Designing a small helical binder for a bacterial HIT domain

The surface this binder covers is made mostly of loops, where hydrophobic side chains lie among charged groups and exposed backbone. It belongs to a bacterial HIT domain-containing protein, and the binder is a 77-residue miniprotein with four helices.

The target sequence: MKDCLFCKIVNKEIPSNFLYENENVVAFLDIQPNNPGHTLIVPKEHSRNIFDIKESTLRELIVGVKKMAKAVKGGVEADGINIAMNNEPAAGQLVFHAHIHIIPRFSDDGYKHWPHKLYKEGEASIVAEKIKAQL

The starting binder: MTRDEMLLEGFYRYLDEIKEFARLHGVPPLGADEIRADIEKYSAEAAYNIGREAAVVFYYTLDEEEQREFLEFQRER

The predicted pose of the binder on its target:
């Protein structure tokens, strides 16, 4: 897709710090990292996000995530790895080409987790049935 | 400072960096005002992630010298 930033990066029309490439995916450094080594891995075939990505491409993408998570963790000597995919603006997506973040974590990096919520009595079961109804 | 306040501070910081750099260098600010106007539609975490990705997109609209200058501008803030 010619107007997509990540398509241009995949096609080498825009330079980046490339880390890995195969027939299906490309991995490169995020230029606004949360921590050193913050990596994006993207499918070469354009899709918006998890909701429209082809299943065969998604399989190759998740295998690439496994490979890159190991390489990133070892390369920057991270204590852990977060893997995140933001799907739609409500979850923080602005670039509409499917991409998975591989974010190195360090024990002293100062990032905090999401606040917790609690279900009211019986609410979790109702939520579960609503979700099952969509399968 | 709460987690949400920290995340929103980061969101506004990214947008302010885009706007100020764009002003100083005479380049388009990549819709930073529109993104800011939409903040009430999103959680603090979503806003932060959107601000960060806006900075990524803005960076890639710049030429090679401006890209280096933008990163230096961000480091000095």
């Amino acid at each position: 897709m010619k107007d997509c930033l990540f398509c241009k990066i995949v096609n080498k029309e825009i330079p980046s710090n490339f880390l890995y490439e195969n027939e299906n995916v490309v991995a490169f450094l995020d230029i606004q990292p949360n921590n050193p080594g913050h990596t994006l891995i993207v499918p070469k075939e354009h899709s918006r996000n998890i909701f429209d990505i082809k299943e065969s491409t998604l399989r190759e993408l998740i295998v690439g995530v496994k490979k890159m998570a190991k390489a990133v963790k070892g390369g920057v000597e991270a204590d852990g790895i977060n893997i995140a995919m933001n799907n739609e603006p409500a979850a923080g997506q602005l670039v509409f080409h499917a991409h998975i973040h591989i974010i190195p974590r360090f024990s002293d990096d100062g990032y905090k987790h999401w606040p917790h919520k609690l279900y009211k009595e019986g609410e979790a079961s109702i939520v579960a049935e609503k979700i099952k109804a969509q399968l | 400072m709460t987690r949400d306040e920290m995340l929103l501070e980061g969101f506004y910081r990214y947008l302010d960096e885009i706007k100020e750099f764009a002003r100083l260098h005479g380049v388009p600010p990549l819709g930073a005002d529109e993104i800011r106007a939409d903040i009430e539609k999103y959680s603090a975490e979503a806003a932060y992630n959107i601000g960060r990705e806006a900075a990524v997109v803005f960076y890639y609209t710049l030429d090679e010298e401006e890209q280096r200058e933008f990163l230096e501008f961000q480091r000095e803030r």

All structures and outcomes here come from a prediction model rather than measurement, so real binding may differ. Each design makes a few substitutions in the best binder so far, the incumbent, and is compared with it.

What does Arg3Gly + Ala46Asn + Glu53Leu + Tyr60Phe do? Binder Arg3 lies along target Lys112, His113 and Trp114, Ala46 meets target Ala91, and Tyr60 covers target Leu5, Ile9, Ile14 and Ile31. Binder Glu53 hydrogen-bonds to target His99 and the backbone of Leu94 and Val95. The design ranks far worse, and the model cannot place it reliably. Leucine cannot make glutamate's hydrogen bonds, a plausible cause, though any of the substitutions may contribute.

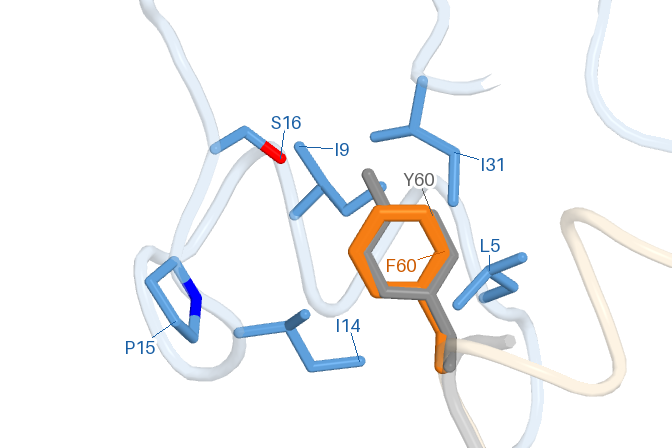
Tyr60Phe near target Leu5, Ile9, Ile14 and Ile31, with the old side chain gray, the new one orange and target residues blue. Only one of the repeated predictions is pictured each time, with dashes for its possible hydrogen bonds; the discussion ignores those that don't recur across predictions.

How about Ile35Met + Ala46Ile + Tyr59Lys + Gln74Lys? In that order, the old residues graze target Leu94, touch Ala91, rest against Ile31 and hydrogen-bond to Gln32. The calculation strongly disfavors this set and finds no convincing pose. Branched isoleucine may crowd the loop at target Ala91, and lysine is a poor partner for target Ile31.

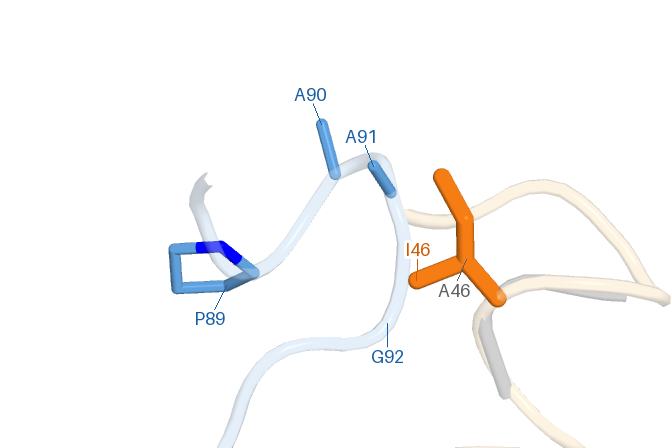
Ala46Ile beside target Pro89 to Gly92, with the variant laid onto the incumbent's pose.

What follows from Arg3Thr + Arg52His? Binder Arg3 hydrogen-bonds to the backbone of target Lys112, while Arg52 forms a salt bridge with target Asp30 and bonds to the backbone of Gln32. This design ranks worse. Thr3 scarcely reaches the target, and His52 keeps the backbone bond but offers Asp30 only a hydrogen bond. Shorter side chains probably give up both coverage and charge pairing.

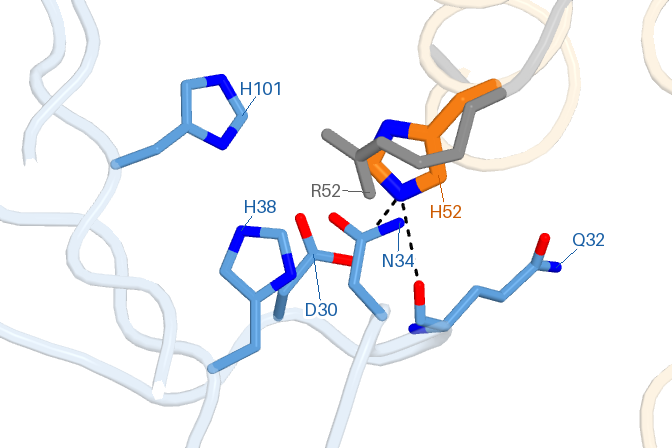
Arg52His with target Asp30, Gln32, Asn34 and His38.

And Arg3Leu + Met6Glu + Thr61Ser + Glu64Pro? Binder Arg3 covers target Lys112 to Trp114, Met6 just brushes Lys112, and the other two make no lasting contact. The result is predicted to bind better and becomes the incumbent. Leu3 loses the backbone hydrogen bond but covers the same stretch, and Glu6 gains a salt bridge to target Lys112. Removing a positive charge and adding a negative one near that lysine may explain the gain, though Ser61 and Pro64 could help indirectly.

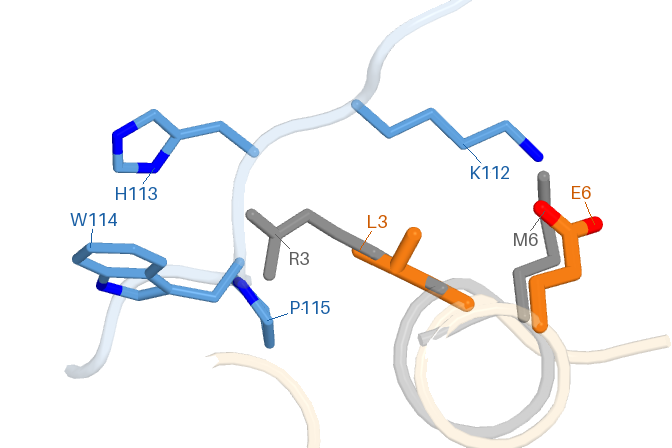
Arg3Leu + Met6Glu beside target Lys112, His113 and Trp114.

Where does Ile39Gly + Ala54Phe lead? Binder Ile39 has no steady partner on the target, and Ala54, in the third helix, only skims target Leu94. The calculation favors the pair, and both are carried forward. Phe54 now leans against Leu94, while Gly39 stays clear of the target. Burying more of that leucine is the likely benefit, although the substitutions are not tested separately.

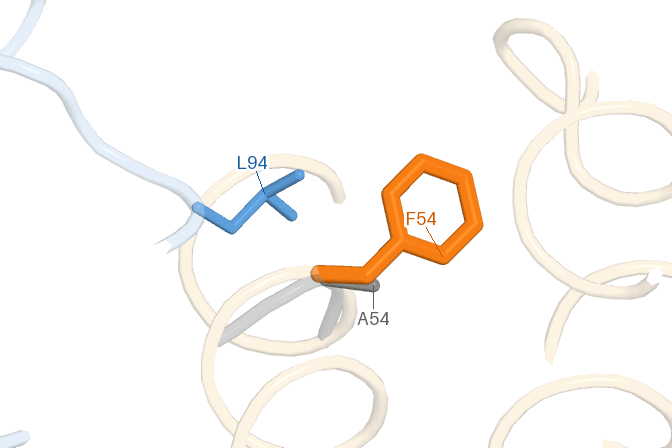
Ala54Phe next to target Leu94.

Does Asp63Ser + Glu65Lys make a difference? The old residues sit where the binder turns into its fourth helix, without steady target contact. The design ranks about the same, so the incumbent stays. Neither new side chain engages the target, which may be why the change in charge matters little.

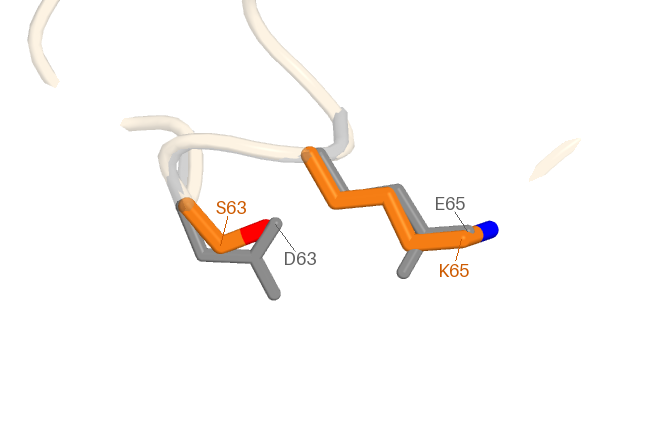
Asp63Ser + Glu65Lys, with no target residue close enough to draw.

What comes of Tyr42Leu + Glu53Asp + Ala55Tyr + Val56Ile? Binder Tyr42 rests on target Pro89 and Ala90, Glu53 bonds to target Leu94, Val95 and His99, and Ala55 and Val56 meet target Gln32. By the model, this design is much less likely to bind, and its placement is uncertain. Aspartate keeps the charge but may be too short to reach glutamate's partners, while the larger residues could crowd Gln32.

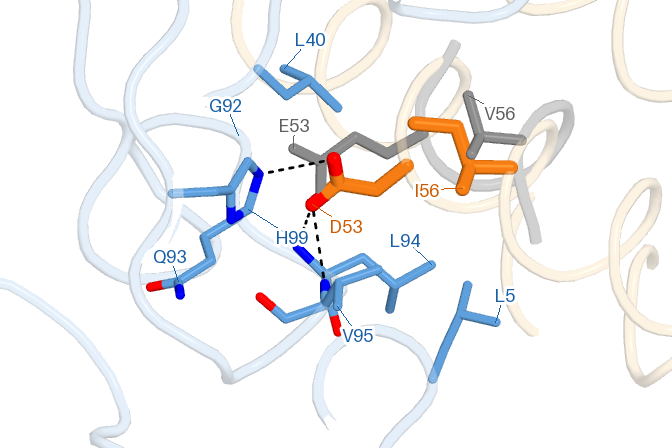
Glu53Asp + Val56Ile near target Leu5, Leu94, Val95 and His99.

How does Tyr14Arg + Tyr42Phe + Ile50Leu + Ala55Lys fare? Binder Tyr14 grazes target Gln32 and Ala55 sits against it, while Tyr42 and Ile50 share target Pro89. The combination is computed to be highly unfavorable, with no dependable pose. Two substitutions are conservative, so suspicion falls on the long, positive side chains introduced near Gln32, but there are no contacts to confirm it.

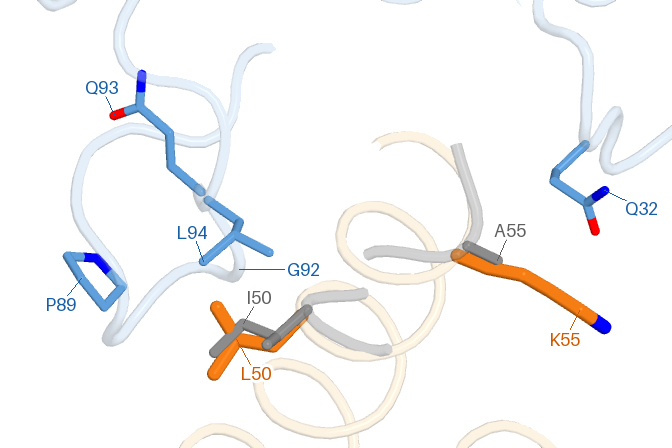
Ile50Leu + Ala55Lys with target Gln32, Pro89, Gly92 and Leu94.

Next, what about Ile50Leu + Arg52Lys + Ala55Gln + Val56Phe? Binder Ile50 touches target Pro89 and Gly92, Arg52 pairs with target Asp30, Ala55 meets target Gln32, and Val56 meets both Ile31 and Gln32. It ranks far worse. Yet Lys52 keeps the salt bridge, Gln55 hydrogen-bonds to Gln32, and Phe56 reaches target Leu5 and Leu40. Leu50 leaves Pro89, and binder Tyr60 loses a hydrogen bond it had to target Ser16. The extra bulk may unseat the helix, so added contacts need not mean a better fit.

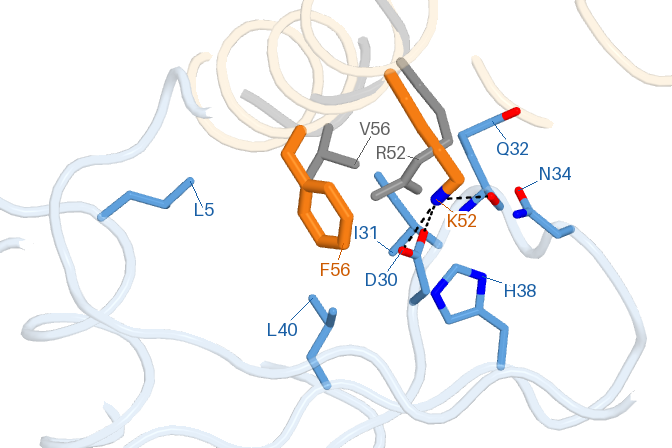
Val56Phe + Arg52Lys among target Leu5, Asp30, Ile31, Gln32 and Leu40.

What is the effect of Tyr14Trp + Ile35Val + Ala46Tyr + Tyr48Glu? Binder Tyr14 and Tyr48 lightly touch target Gln32 and Asn34 respectively, Ile35 contacts target Leu94, and Ala46 nestles against target Ala90 and Ala91. Predicted binding is far worse, and the model settles on no clear arrangement. As with the earlier replacements of Ala46, there may be too little room beside that loop.

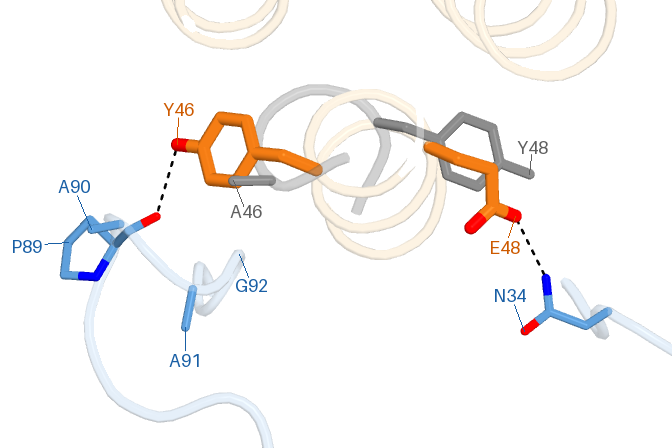
Ala46Tyr + Tyr48Glu near target Asn34 and Pro89 to Gly92.

How does the model treat Ile35Leu + Glu45Met + Tyr48Arg + Gln74Leu? The old residues, in order, touch target Leu94, lie against Trp114, graze Asn34 and hydrogen-bond to Gln32. The design is heavily disfavored. Met45 still meets Trp114, but Leu35 draws back from Leu94, Arg48 finds no steady partner, and Leu74 touches Gln32 without bonding to it. Several small losses probably add up.

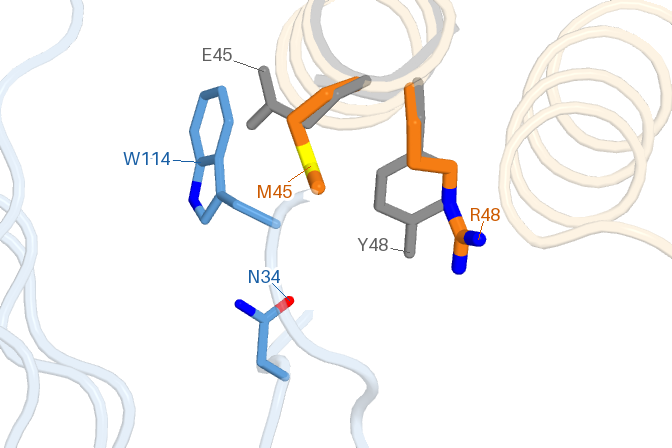
Glu45Met + Tyr48Arg with target Asn34 and Trp114.

What happens with Leu3Pro + Tyr14Phe + Asn49Gln + Glu53Trp? Binder Leu3 contacts target Lys112, Tyr14 skims target Gln32, Asn49 lies over target Gly92, and Glu53 bonds to the Leu94 loop. This one ranks far worse, and the binder adopts a different pose. Trp53 moves to the hydrophobic patch around target Leu5, Ile9 and Phe28, Gln49 bonds to the backbone of target Leu94, and Pro3 and Phe14 lose contact. Tryptophan probably cannot occupy the glutamate's polar site.

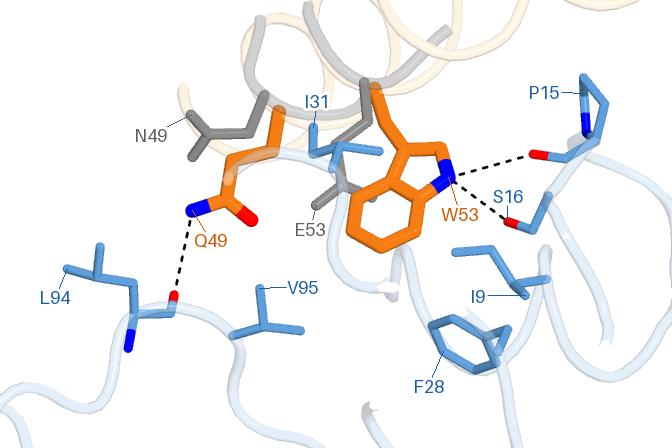
Glu53Trp + Asn49Gln near target Ile9, Phe28, Ile31 and Leu94, with the old binder laid onto the new pose.

What does Gly10Ser + Glu66Gln change? These positions, in the binder's first and fourth helices, have no regular contact with the target. The calculation has essentially no preference, and the incumbent remains. The new residues also stay off the target. Elsewhere, binder Tyr48 gains a hydrogen bond to target Asn34 and Leu3 touches target His113, without evident benefit.

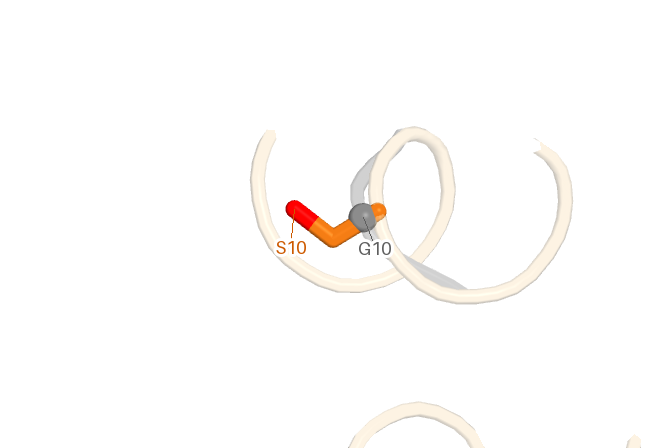
Gly10Ser, with no target residue near enough to show.

What of Asn49Arg + Tyr60Leu? Binder Asn49 touches target Gly92, while Tyr60 spans target Leu5, Ile9 and Ile14 and hydrogen-bonds to Ser16. The model makes this design less likely to bind. Arg49 adds a bond to the backbone of target Ala91, but Leu60 retains only Leu5. Losing the tyrosine's broad ring and hydroxyl seems to outweigh the new bond.

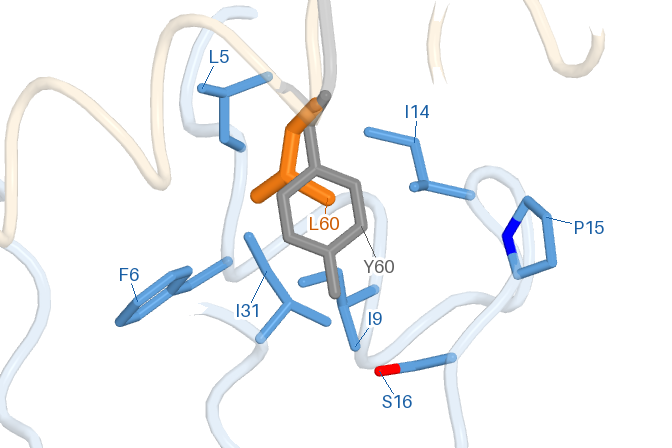
Tyr60Leu among target Leu5, Ile9, Ile14 and Ser16.

How does Phe54Ala + Ala55Gln + Leu71Ile + Gln74Arg turn out? Binder Phe54 covers target Leu94, and the others gather around target Gln32, with Ala55 against it, Leu71 grazing it and Gln74 hydrogen-bonded. The change is computed to be very unfavorable. Gln55 and Arg74 maintain those interactions and Ile71 withdraws, while Ala54 hardly reaches Leu94 and binder Ile35 loses it too. Uncovering Leu94 is a likely cost, consistent with the earlier gain when Phe54 arrived.

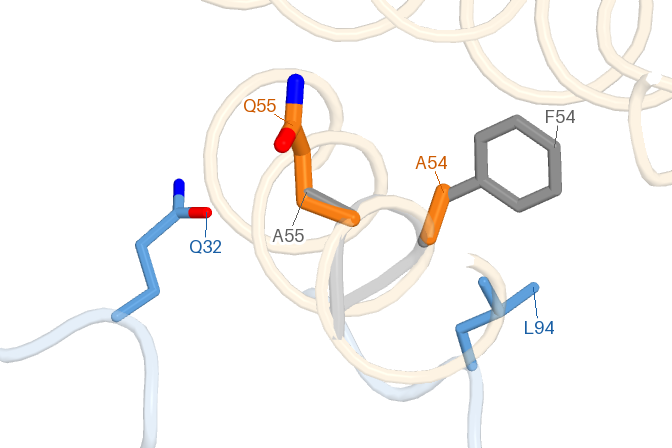
Ala55Gln + Phe54Ala with target Gln32 and Leu94.

And what of Glu53Arg + Phe54Tyr? Both old residues touch target Leu94, with the glutamate also bonding to its backbone, that of Val95, and His99. The design is predicted to bind much worse, with no trustworthy pose. Backbone NH groups suit a carboxylate, whereas arginine is longer, positive and itself a hydrogen-bond donor. That mismatch seems the likelier cause, though the tyrosine's added hydroxyl cannot be excluded.

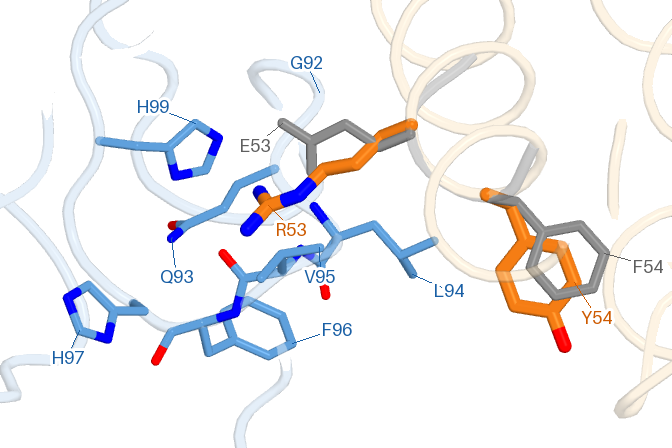
Glu53Arg + Phe54Tyr near target Leu94, Val95 and His99, with the variant laid onto the incumbent's pose.

What does the calculation make of Leu3Ala + Arg52Ala + Ala55Met + Gln74Lys? Binder Leu3 touches target Lys112, Arg52 pairs with target Asp30, and Ala55 and Gln74 meet target Gln32. It disfavors them strongly. Met55 reaches target Ile31, but Ala3 loses contact, Lys74 makes no hydrogen bond, and the salt bridges to target Asp30 and Lys112 both vanish. Those polar losses probably exceed anything the methionine adds.

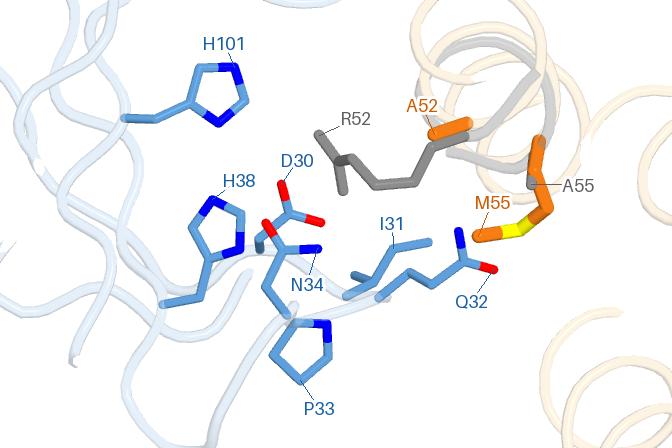
Arg52Ala + Ala55Met beside target Asp30, Ile31 and Gln32.

How does Gly10Ser + Asp38Leu + Tyr59Ile + Glu66Gln compare? Of the old residues, only Tyr59 has a steady contact, with target Ile31. This design ranks better and takes over as incumbent. Ile59 meets both Ile31 and Gln32, and Leu38 lightly touches target Pro89 and Leu94. Since Gly10Ser + Glu66Gln made little difference alone, the gain probably involves the other two, through a closer fit at Ile31 or the removal of a charge near hydrophobic surface.

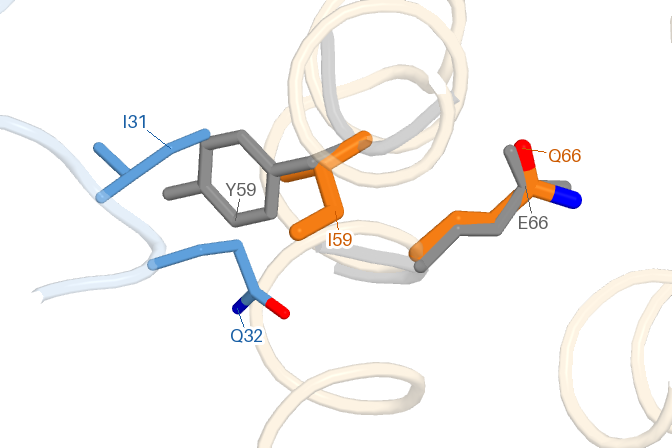
Tyr59Ile + Glu66Gln with target Ile31 and Gln32.

What results from Tyr14Ser + Ala46Leu? Binder Tyr14 brushes target Gln32, and Ala46 now only skims target Pro89 to Gly92. By the model, binding becomes far less likely. Ser14 has no steady contact, and Leu46 presses against target Ala90 and Ala91, while binder Tyr42 and Asn49 lose their hold on that loop. Leucine may wedge the surfaces apart, though losing Tyr14 could also weaken the binder's own fold.

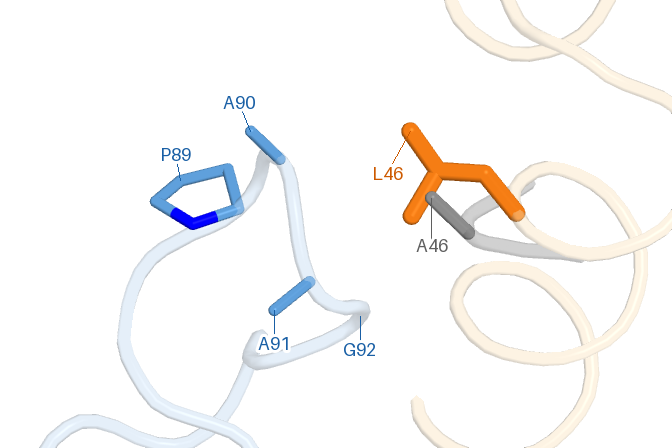
Ala46Leu beside target Pro89, Ala90, Ala91 and Gly92.

The best design overall carries Arg3Leu + Met6Glu + Gly10Ser + Asp38Leu + Ile39Gly + Ala54Phe + Tyr59Ile + Thr61Ser + Glu64Pro + Glu66Gln. It ranks far better than the start, and the model is confident of its interface.

Its sequence: MTLDEELLESFYRYLDEIKEFARLHGVPPLGADEIRALGEKYSAEAAYNIGREFAVVFIYSLDPEQQREFLEFQRER

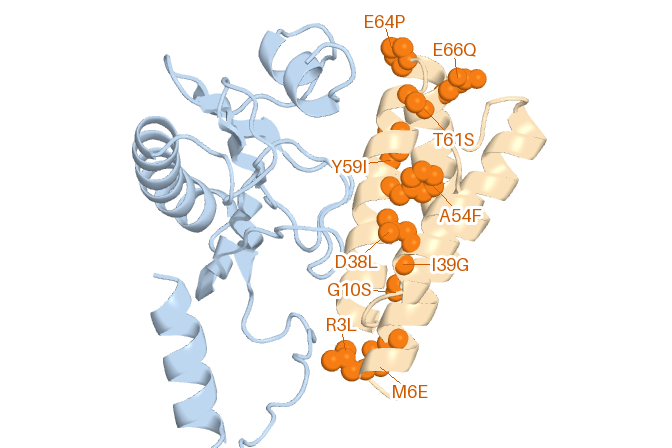
The final complex, with the target pale blue, the binder pale orange and side chains that differ from the start as orange spheres.

The predictions favor an interface carried by the binder's third helix. Its polar anchors are Glu53, bonded to target His99 and the backbone of Leu94 and Val95, and Arg52, paired with target Asp30. Around them, the model prefers Phe54 and Ile35 over target Leu94, Tyr42 and Ile50 at target Pro89, Val56 and Ile59 against target Ile31, and Tyr60 across the patch formed by target Leu5, Ile9 and Ile14. At the edges, it favors hydrophobic Leu3 and acidic Glu6 beside target Lys112, and Gln74 hydrogen-bonded to target Gln32.

The predictions argue against replacing binder Glu53, even with aspartate, against shortening Arg52, Phe54 or Tyr60, and against enlarging Ala46, Ala55 or Val56. These substitutions always came with others, so each lesson is an inference. Taken together, they suggest that this target wants its polar partners preserved, its hydrophobic patches covered, and small side chains where its loops come close.